The target is thioredoxin from Latilactobacillus.

Target sequence: MIQTVTEQNIASFVQTQPLVILDFWADWCAPCRIMTPMITELHEQLADQFGLGTVDVEDQAALAEQYAIQSVPTLLIFKNGQATEKVTGAFPKEKLKRYLDKKIAEM

Starting antibody Fv, numbered sequentially along each chain: VH: QVELVQSGAEVKKPGESLKISCKGSGYNTDTFDDGWVRQAPGKGLEWMGEIDLLSSVTEYSPSFQGQVTISADKSISTAYLQWSSLKASDTAMYYCARETLSIGLFAYWGQGTLVTVSS VL: DIALTQPASVSGSPGQSITISCTGTSSDIGDFSFVSWYQQHPGKAPKLMIYEDSIRPSGVSNRFSGSKSGNTASLTISGLQAEDEADYYCSSIMLVVNRMVFGGGTKLTVL

Structure prediction before any mutation:
Amino acid sequence: MIQTVTEQNIASFVQTQPLVILDFWADWCAPCRIMTPMITELHEQLADQFGLGTVDVEDQAALAEQYAIQSVPTLLIFKNGQATEKVTGAFPKEKLKRYLDKKIAEM
Amino acid sequence: QVELVQSGAEVKKPGESLKISCKGSGYNTDTFDDGWVRQAPGKGLEWMGEIDLLSSVTEYSPSFQGQVTISADKSISTAYLQWSSLKASDTAMYYCARETLSIGLFAYWGQGTLVTVSS
Amino acid sequence: DIALTQPASVSGSPGQSITISCTGTSSDIGDFSFVSWYQQHPGKAPKLMIYEDSIRPSGVSNRFSGSKSGNTASLTISGLQAEDEADYYCSSIMLVVNRMVFGGGTKLTVL
């Protein structure tokens, strides 16, 4: 299940699984139109291994500011409820899957 | 800091085999693929291909597919570029470079390996 | 067409600003690709100057800036200095496939 994440639910959501990934995006972001479907598909293939949330930076400017999200697309990685790294930009699906497999293996 | 150290310069004859290496140190969590870039004397940069050290997945530029072999040894953080039969036209500087996920391109470069192929 | 087009050379005087262009097809440079710029002094490995069209890595002077509009990327060097004399290469990575291309390079001469 993919969660729409807001200021109100982020604290609870990042505690729901050991590995949680937040996809920061915007309507004006052309690369996001490729990146969001890619990570959504990979989440379905790997569903029990990480939680996936999406953050619309236009609706959630305070969250973007809090985590210093300066461009989109950006993935924010939470391990055990703590933000540990950001990955800015979009990249090929096979590289994204290898990155996710690595994050899962780090848990 | 990440450092990439390449094997030394090579002087070879046409038809000989060669394997050059690129050893990484200071590995970080956002490092992804190691790539090879050719620069013929007086010419520009050409992407040859890249390899994921972890999975051994390789990609080749169409211009170099079947001309070279890219391989890796994860246990010593080393990528390799290999020819089975060198040609005079293989004379060039060969750089390895390390891709990071955050920029998708080569943030770190080795010092280069000069390969000279002459009869 | 996978090659990016750069001018073969540009020149400028100390203190001036110069711009180096990099043009591709829509599949090479556009909304679904990222452009990077590399500086190469003679006998040295290339150095990353700009990535993701306009971002400077840590340690790169703010005299270097990048932009992208349509199918053309630009590297601008302000306050030109003698040490800026080098070859400059653009590159593009396509976001849908794992493929990278370089431009032919531009020799910058500081007069």

Every structure and binding outcome described here is a computational prediction, not a measurement.

## Mutant 1

What happens with heavy-chain Y27W/F32H, both in CDR-H1?

Result: Computed binding goes down sharply, and the starting design remains the incumbent. In that design, heavy-chain F32 lies against target K95, R98 and Y99, while heavy-chain Y27 has no steady partner. Histidine may cover this patch less well, but the mutant cannot be placed reliably on the target, and either replacement could be responsible.

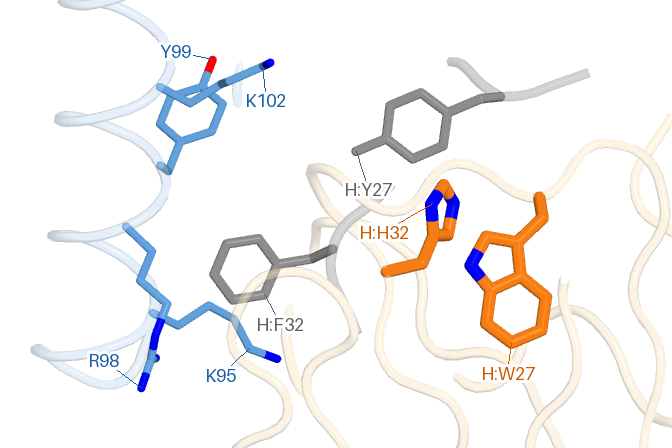
Heavy-chain Y27W/F32H near target K95, R98, Y99 and K102, with old side chains gray, new ones orange and target residues blue. In every panel, a dashed line is a polar contact in that particular model; some don't hold up in repeat predictions, and the text doesn't count them.

## Mutant 2

How does heavy-chain F32L fare alongside light-chain E52K?

Result: The mutant is predicted to bind far worse and is dropped. Leucine removes the ring beside target K95, R98 and Y99, while lysine reverses a CDR-L2 charge next to target T88. A positive charge may be unwelcome near this lysine-rich surface, though no dependable binding arrangement emerges to show it.

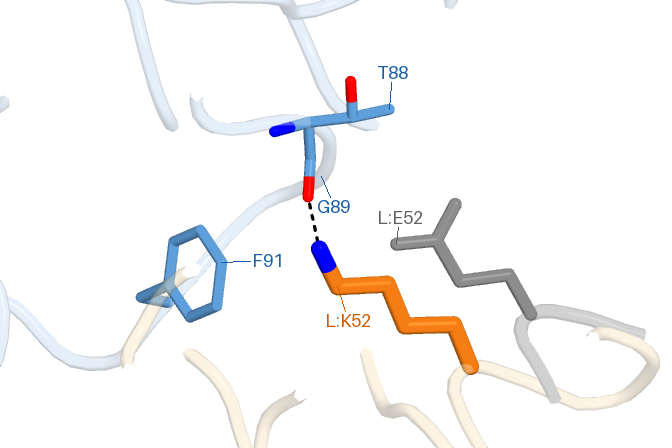
Light-chain E52K with target T88, G89 and F91.

## Mutant 3

What do two tryptophans do, through heavy-chain D52W and light-chain D31W?

Result: The modelled interface deteriorates severely, so the incumbent stays. Heavy-chain D52 in CDR-H2 forms a salt bridge with target R98, and light-chain D31 in CDR-L1 rests against target A30. Bulky, uncharged tryptophan cannot replace that bridge. This is a plausible cost, although the mutant's own contacts are uncertain.

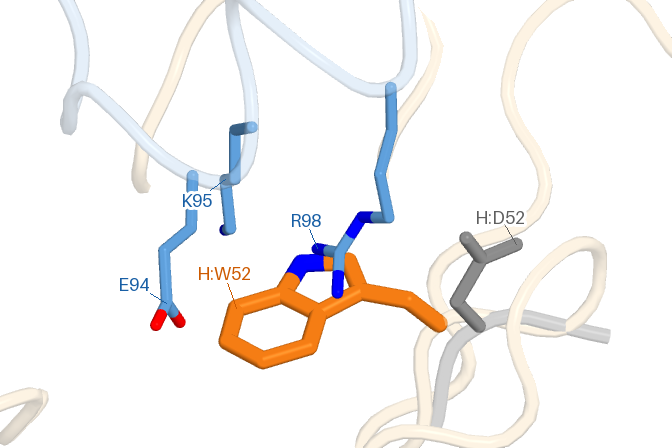
Heavy-chain D52W, overlaid on the incumbent's pose, with target E94, K95 and R98.

## Mutant 4

What follows from heavy-chain E59K with light-chain F34S?

Result: Computed binding goes down, and neither replacement is kept. In the incumbent, light-chain F34 in CDR-L1 covers target G89, while heavy-chain E59 in CDR-H2 makes no lasting contact. The mutant loses a ring and reverses a charge, but its position is too uncertain to tell which matters.

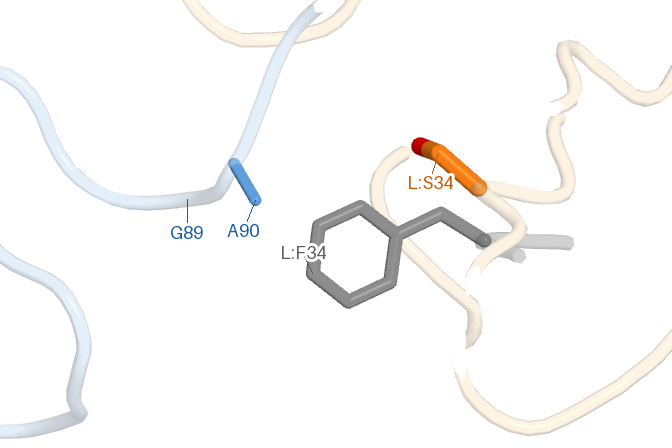
Light-chain F34S beside target G89 and A90.

## Mutant 5

How does the design respond to heavy-chain N28D and light-chain E52F?

Result: Predicted binding is about the same, and the incumbent stays. Heavy-chain D28 grazes target K102, where the asparagine has no steady contact. Light-chain F52 keeps the contact with target T88 and extends to G89, which light-chain F34 gives up. Light-chain L95 trades target P31 for F91. These exchanges appear to cancel out.

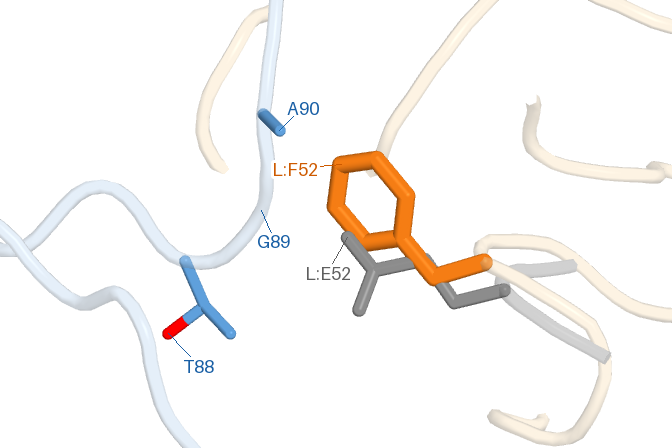
Light-chain E52F beside target T88, G89 and A90.

## Mutant 6

What comes of heavy-chain F32R together with light-chain F32W?

Result: This pair is predicted to bind much worse and is discarded. Arginine brings a positive charge to a position facing target K95 and R98, where repulsion is plausible. Tryptophan enlarges the light-chain ring that meets target A30 and I34. Without a trustworthy model of the complex, neither effect is established.

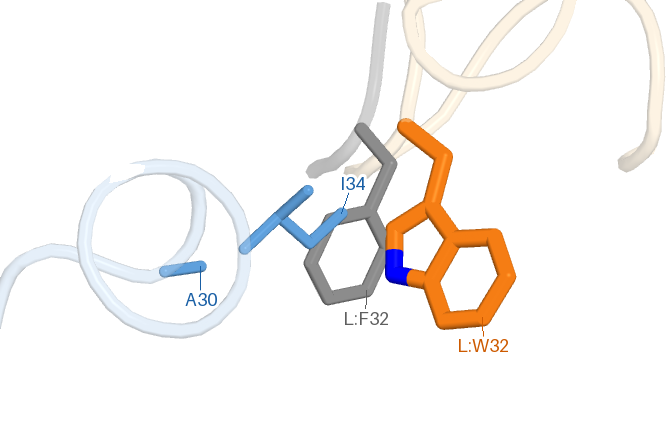
Light-chain F32W, overlaid on the incumbent's pose, with target A30 and I34.

## Mutant 7

What is the effect of two smaller side chains, heavy-chain T29S/L101V?

Result: Computed binding goes up, and this mutant becomes the incumbent. In CDR-H3, heavy-chain L101 contacts target F91 and Y99. Valine instead meets target V87 and Y99 and makes a backbone-to-backbone hydrogen bond with T88, perhaps because its shorter side chain lets the loop approach that strand. Heavy-chain S29 stays marginal, brushing target E85 and K103, and light-chain N98 loses its hydrogen bond to target K95. Neither replacement is tested alone.

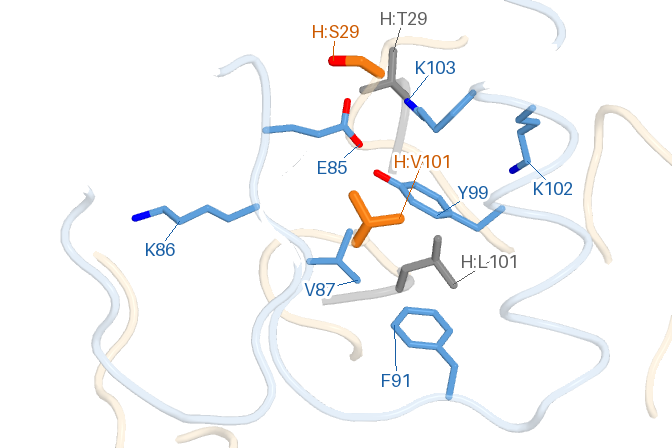
Heavy-chain T29S/L101V with target E85, V87, F91, Y99 and K103.

## Mutant 8

Where do heavy-chain D52W/S102H and light-chain Y51L take the design?

Result: The modelled interface deteriorates greatly, leaving mutant 7 as the incumbent. There, heavy-chain D52 forms salt bridges with target R98 and K102, heavy-chain S102 makes a backbone hydrogen bond to target T88, and light-chain framework residue Y51 grazes that threonine. The mutant has no reliable placement. As in mutant 3, losing the aspartate is a reasonable suspect.

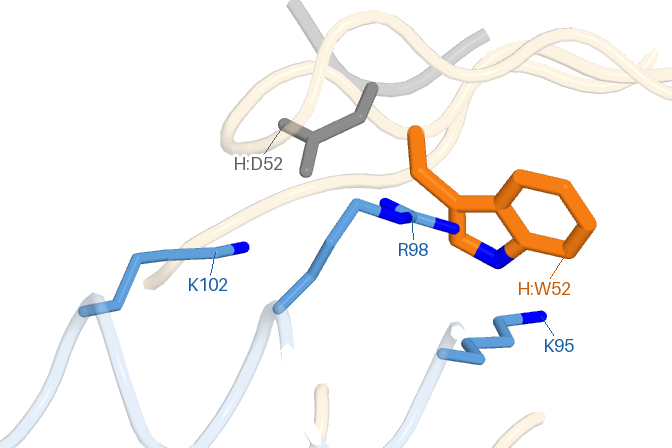
Heavy-chain D52W, overlaid on the incumbent's pose, with target K95, R98 and K102.

## Mutant 9

What happens when heavy-chain D30N/F32L joins light-chain I29V?

Result: The mutant is predicted to bind better, and all three replacements carry forward. Heavy-chain L32 keeps the phenylalanine's contacts with target F91 and Y99 but leaves K95, while heavy-chain N30 just reaches target E85. Neutralizing the aspartate may ease repulsion from that glutamate. Light-chain position 29 has no steady contact before or after.

Elsewhere, light-chain F34 gains target P73 and A90, and light-chain E52 hydrogen-bonds to target T88, while light-chain D31 and L95 lose target A30 and P31, respectively. F32L also appears in mutant 2, so its companions or background evidently matter.

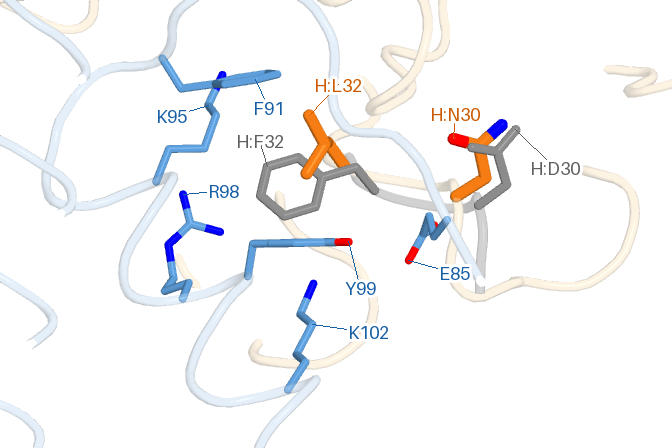
Heavy-chain D30N/F32L with target E85, F91, K95 and Y99.

## Mutant 10

How does light-chain F34G/N98S compare with the incumbent?

Result: The modelled interface improves, making this the new incumbent. Glycine gives up the ring's contacts with target P31, P73, G89 and A90, while serine in CDR-L3 preserves the contact with target P92. Light-chain F32 also leaves target A30 and I34, and light-chain E52 loses a hydrogen bond to target S71. These losses do not explain the gain.

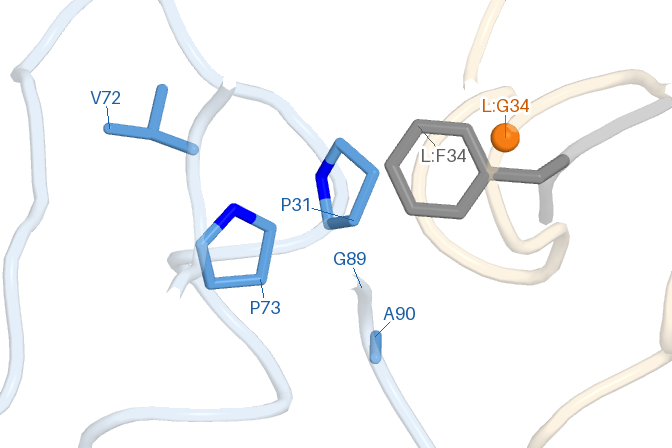
Light-chain F34G with target P31, V72, P73, G89 and A90.

## Mutant 11

What do heavy-chain S102N and light-chain I93L change?

Result: Computed binding goes down steeply, and both are dropped. Heavy-chain N102 retains the backbone hydrogen bond to target T88, but light-chain L93 only skims target P92, against which isoleucine sits firmly. Light-chain L95 loses target A90 and F91, and light-chain S98 loses target P92. This loosening of CDR-L3 may outweigh the gains, which include a backbone hydrogen bond between light-chain F32 and target A90.

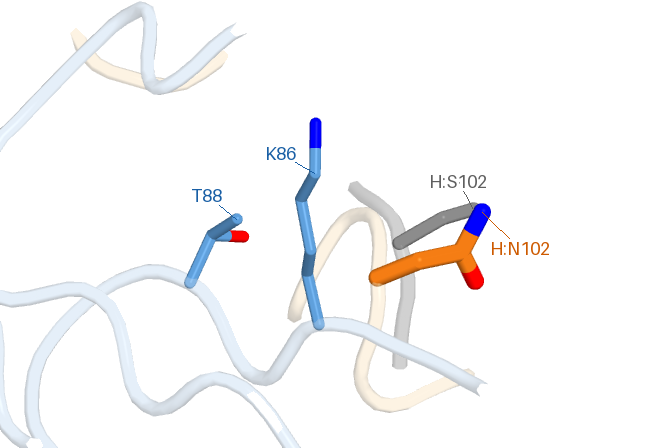
Heavy-chain S102N beside target K86 and T88.

## Mutant 12

How do the neighbouring CDR-H3 replacements heavy-chain S102N/I103E fare?

Result: The mutant is predicted to bind far worse, so the incumbent holds. Heavy-chain N102 exchanges serine's bond to target T88 for one to the backbone of target K86, and heavy-chain E103 loses isoleucine's faint contact with target T88. Despite gains such as a salt bridge from heavy-chain D52 to target K102, light-chain L95 again leaves target A90 and F91. Both S102N mutants share this loss, which casts suspicion on the asparagine without isolating it.

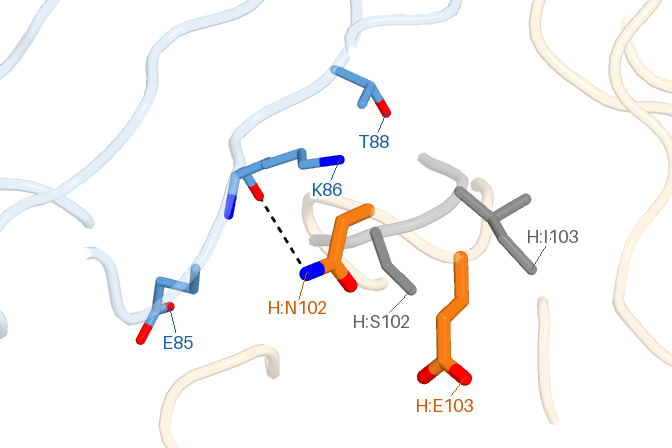
Heavy-chain S102N/I103E beside target E85, K86 and T88.

## Mutant 13

What does light-chain L95M/S98V do in CDR-L3?

Result: The modelled interface deteriorates, and the pair is set aside. Methionine touches target A90 and F91 as leucine does, and valine keeps target P92 while adding K95. Heavy-chain D52 also settles against target R98. Nothing in these contacts accounts for the decline.

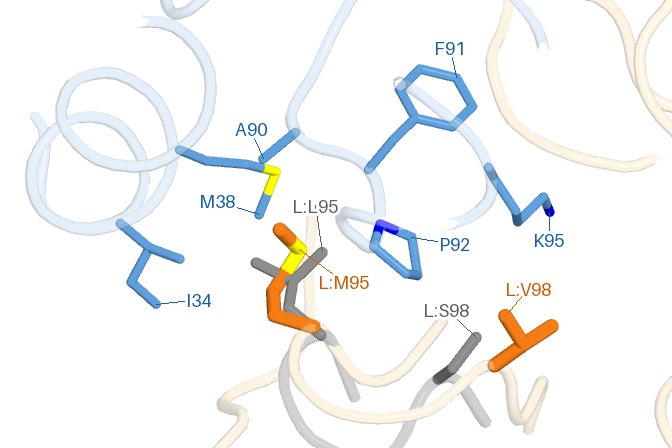
Light-chain L95M/S98V with target A90, F91, P92 and K95.

## Mutant 14

What happens with heavy-chain S29T/V101L/I103M, which restores two starting residues?

Result: Computed binding is essentially unchanged, and mutant 10 remains the incumbent. Heavy-chain T29 gains a backbone hydrogen bond to target K103 and a contact with E106. Heavy-chain L101 adds target F91, while heavy-chain M103 has no steady partner. Both CDR-H3 backbone bonds to target T88 disappear, as does the bond from heavy-chain Y27 to target K102. The new contacts seem to offset these losses.

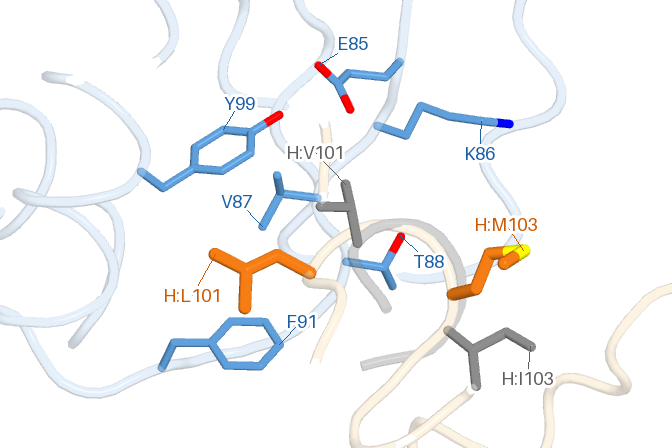
Heavy-chain V101L/I103M with target V87, T88, F91 and Y99.

## Mutant 15

How does heavy-chain V101F combine with light-chain D31V/S98A?

Result: The combination is predicted to bind worse and is not kept. Heavy-chain F101 retains the backbone bond to target T88 but loses valine's contacts with V87 and Y99, suggesting that the ring fits poorly. Heavy-chain I103 takes over from heavy-chain S102 in bonding to target T88. Light-chain V31 loses a faint contact with target I34, and light-chain A98 stays on target P92. Heavy-chain L32 and light-chain L95 both leave target F91.

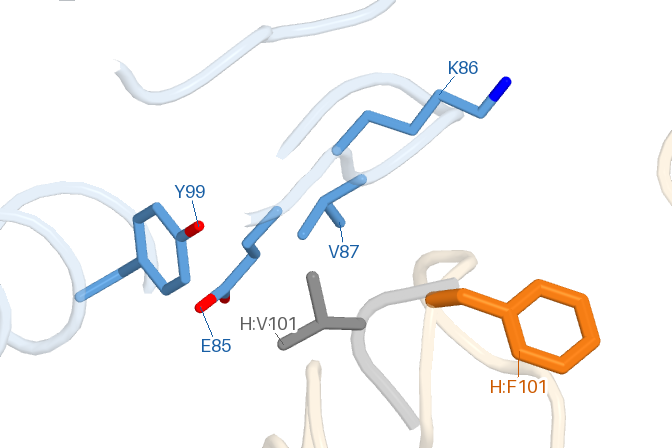
Heavy-chain V101F with target E85, K86, V87 and Y99.

## Mutant 16

What is the effect of heavy-chain D52Q/I103L?

Result: Computed binding goes down by a wide margin, and the incumbent stays. Heavy-chain I103 only brushes target T88, whereas heavy-chain D52 forms a salt bridge with target R98. Glutamine is polar but lacks the charge. Although this mutant cannot be positioned with confidence, it joins both D52W mutants in suggesting that the acid matters.

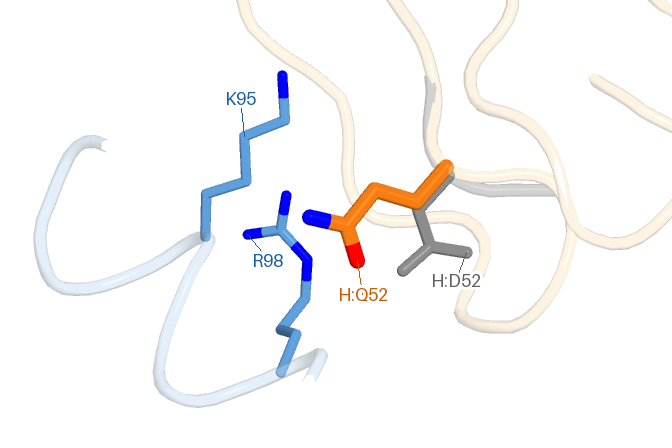
Heavy-chain D52Q, overlaid on the incumbent's pose, with target K95 and R98.

## Mutant 17

What comes of three aromatic replacements, heavy-chain L32F and light-chain L95Y/S98Y?

Result: The modelled interface deteriorates drastically, and none is kept. Heavy-chain F32 meets target K95 and Y99 instead of F91. Light-chain Y95 keeps target A90 but trades F91 for I34, and light-chain Y98 keeps target P92 while adding a hydrogen bond to K95. Both CDR-H3 backbone bonds to target T88 vanish. Mutant 14 tolerates that loss while still covering target F91, so the rings may cost more by disturbing both sites.

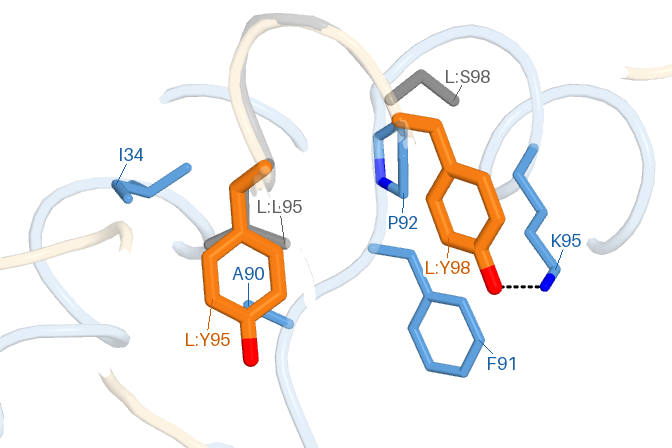
Light-chain L95Y/S98Y with target I34, A90, F91, P92 and K95.

## The final design

Mutant 10 is the best design overall and is predicted to bind far better than the start. It carries heavy-chain T29S/D30N/F32L/L101V and light-chain I29V/F34G/N98S.

Final sequence: VH: QVELVQSGAEVKKPGESLKISCKGSGYNSNTLDDGWVRQAPGKGLEWMGEIDLLSSVTEYSPSFQGQVTISADKSISTAYLQWSSLKASDTAMYYCARETVSIGLFAYWGQGTLVTVSS VL: DIALTQPASVSGSPGQSITISCTGTSSDVGDFSGVSWYQQHPGKAPKLMIYEDSIRPSGVSNRFSGSKSGNTASLTISGLQAEDEADYYCSSIMLVVSRMVFGGGTKLTVL

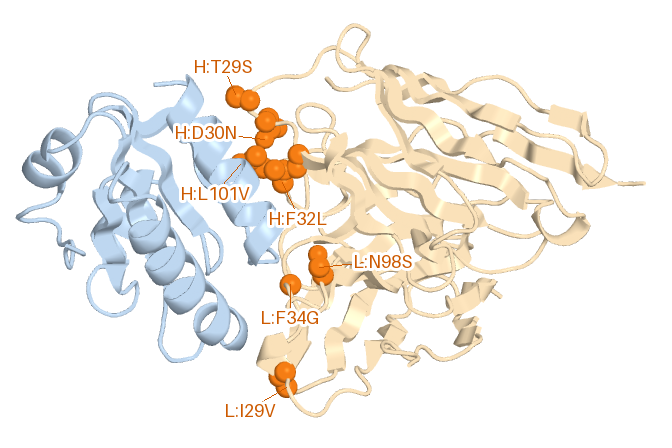
The final complex, with the target pale blue, the binder pale orange and side chains that differ from the start as orange spheres.

## What this target wants

The predictions favor acidic side chains facing the target's basic helix. Heavy-chain D33, E50 and E99 pair with target K95, and heavy-chain D33 and D52 pair with target R98. Nearby, heavy-chain V57 lies against target R98, and heavy-chain Y27 and L54 engage target K102.

On the adjoining hydrophobic surface, they favor modest aliphatic side chains: heavy-chain L32 on target F91, heavy-chain V101 on target V87 and Y99, light-chain L95 on target A90 and F91, and light-chain I93 on target P92. Heavy-chain V101 and S102 add backbone hydrogen bonds to target T88. Small residues at light-chain 34 and 98 are favored as the pair G34 and S98.

Although every replacement is tested in company, the predictions argue against removing the charge at heavy-chain 52, replacing heavy-chain S102 with asparagine or histidine, adding positive charges near this basic surface, or crowding heavy-chain 101 and light-chain 95 and 98 with aromatic rings.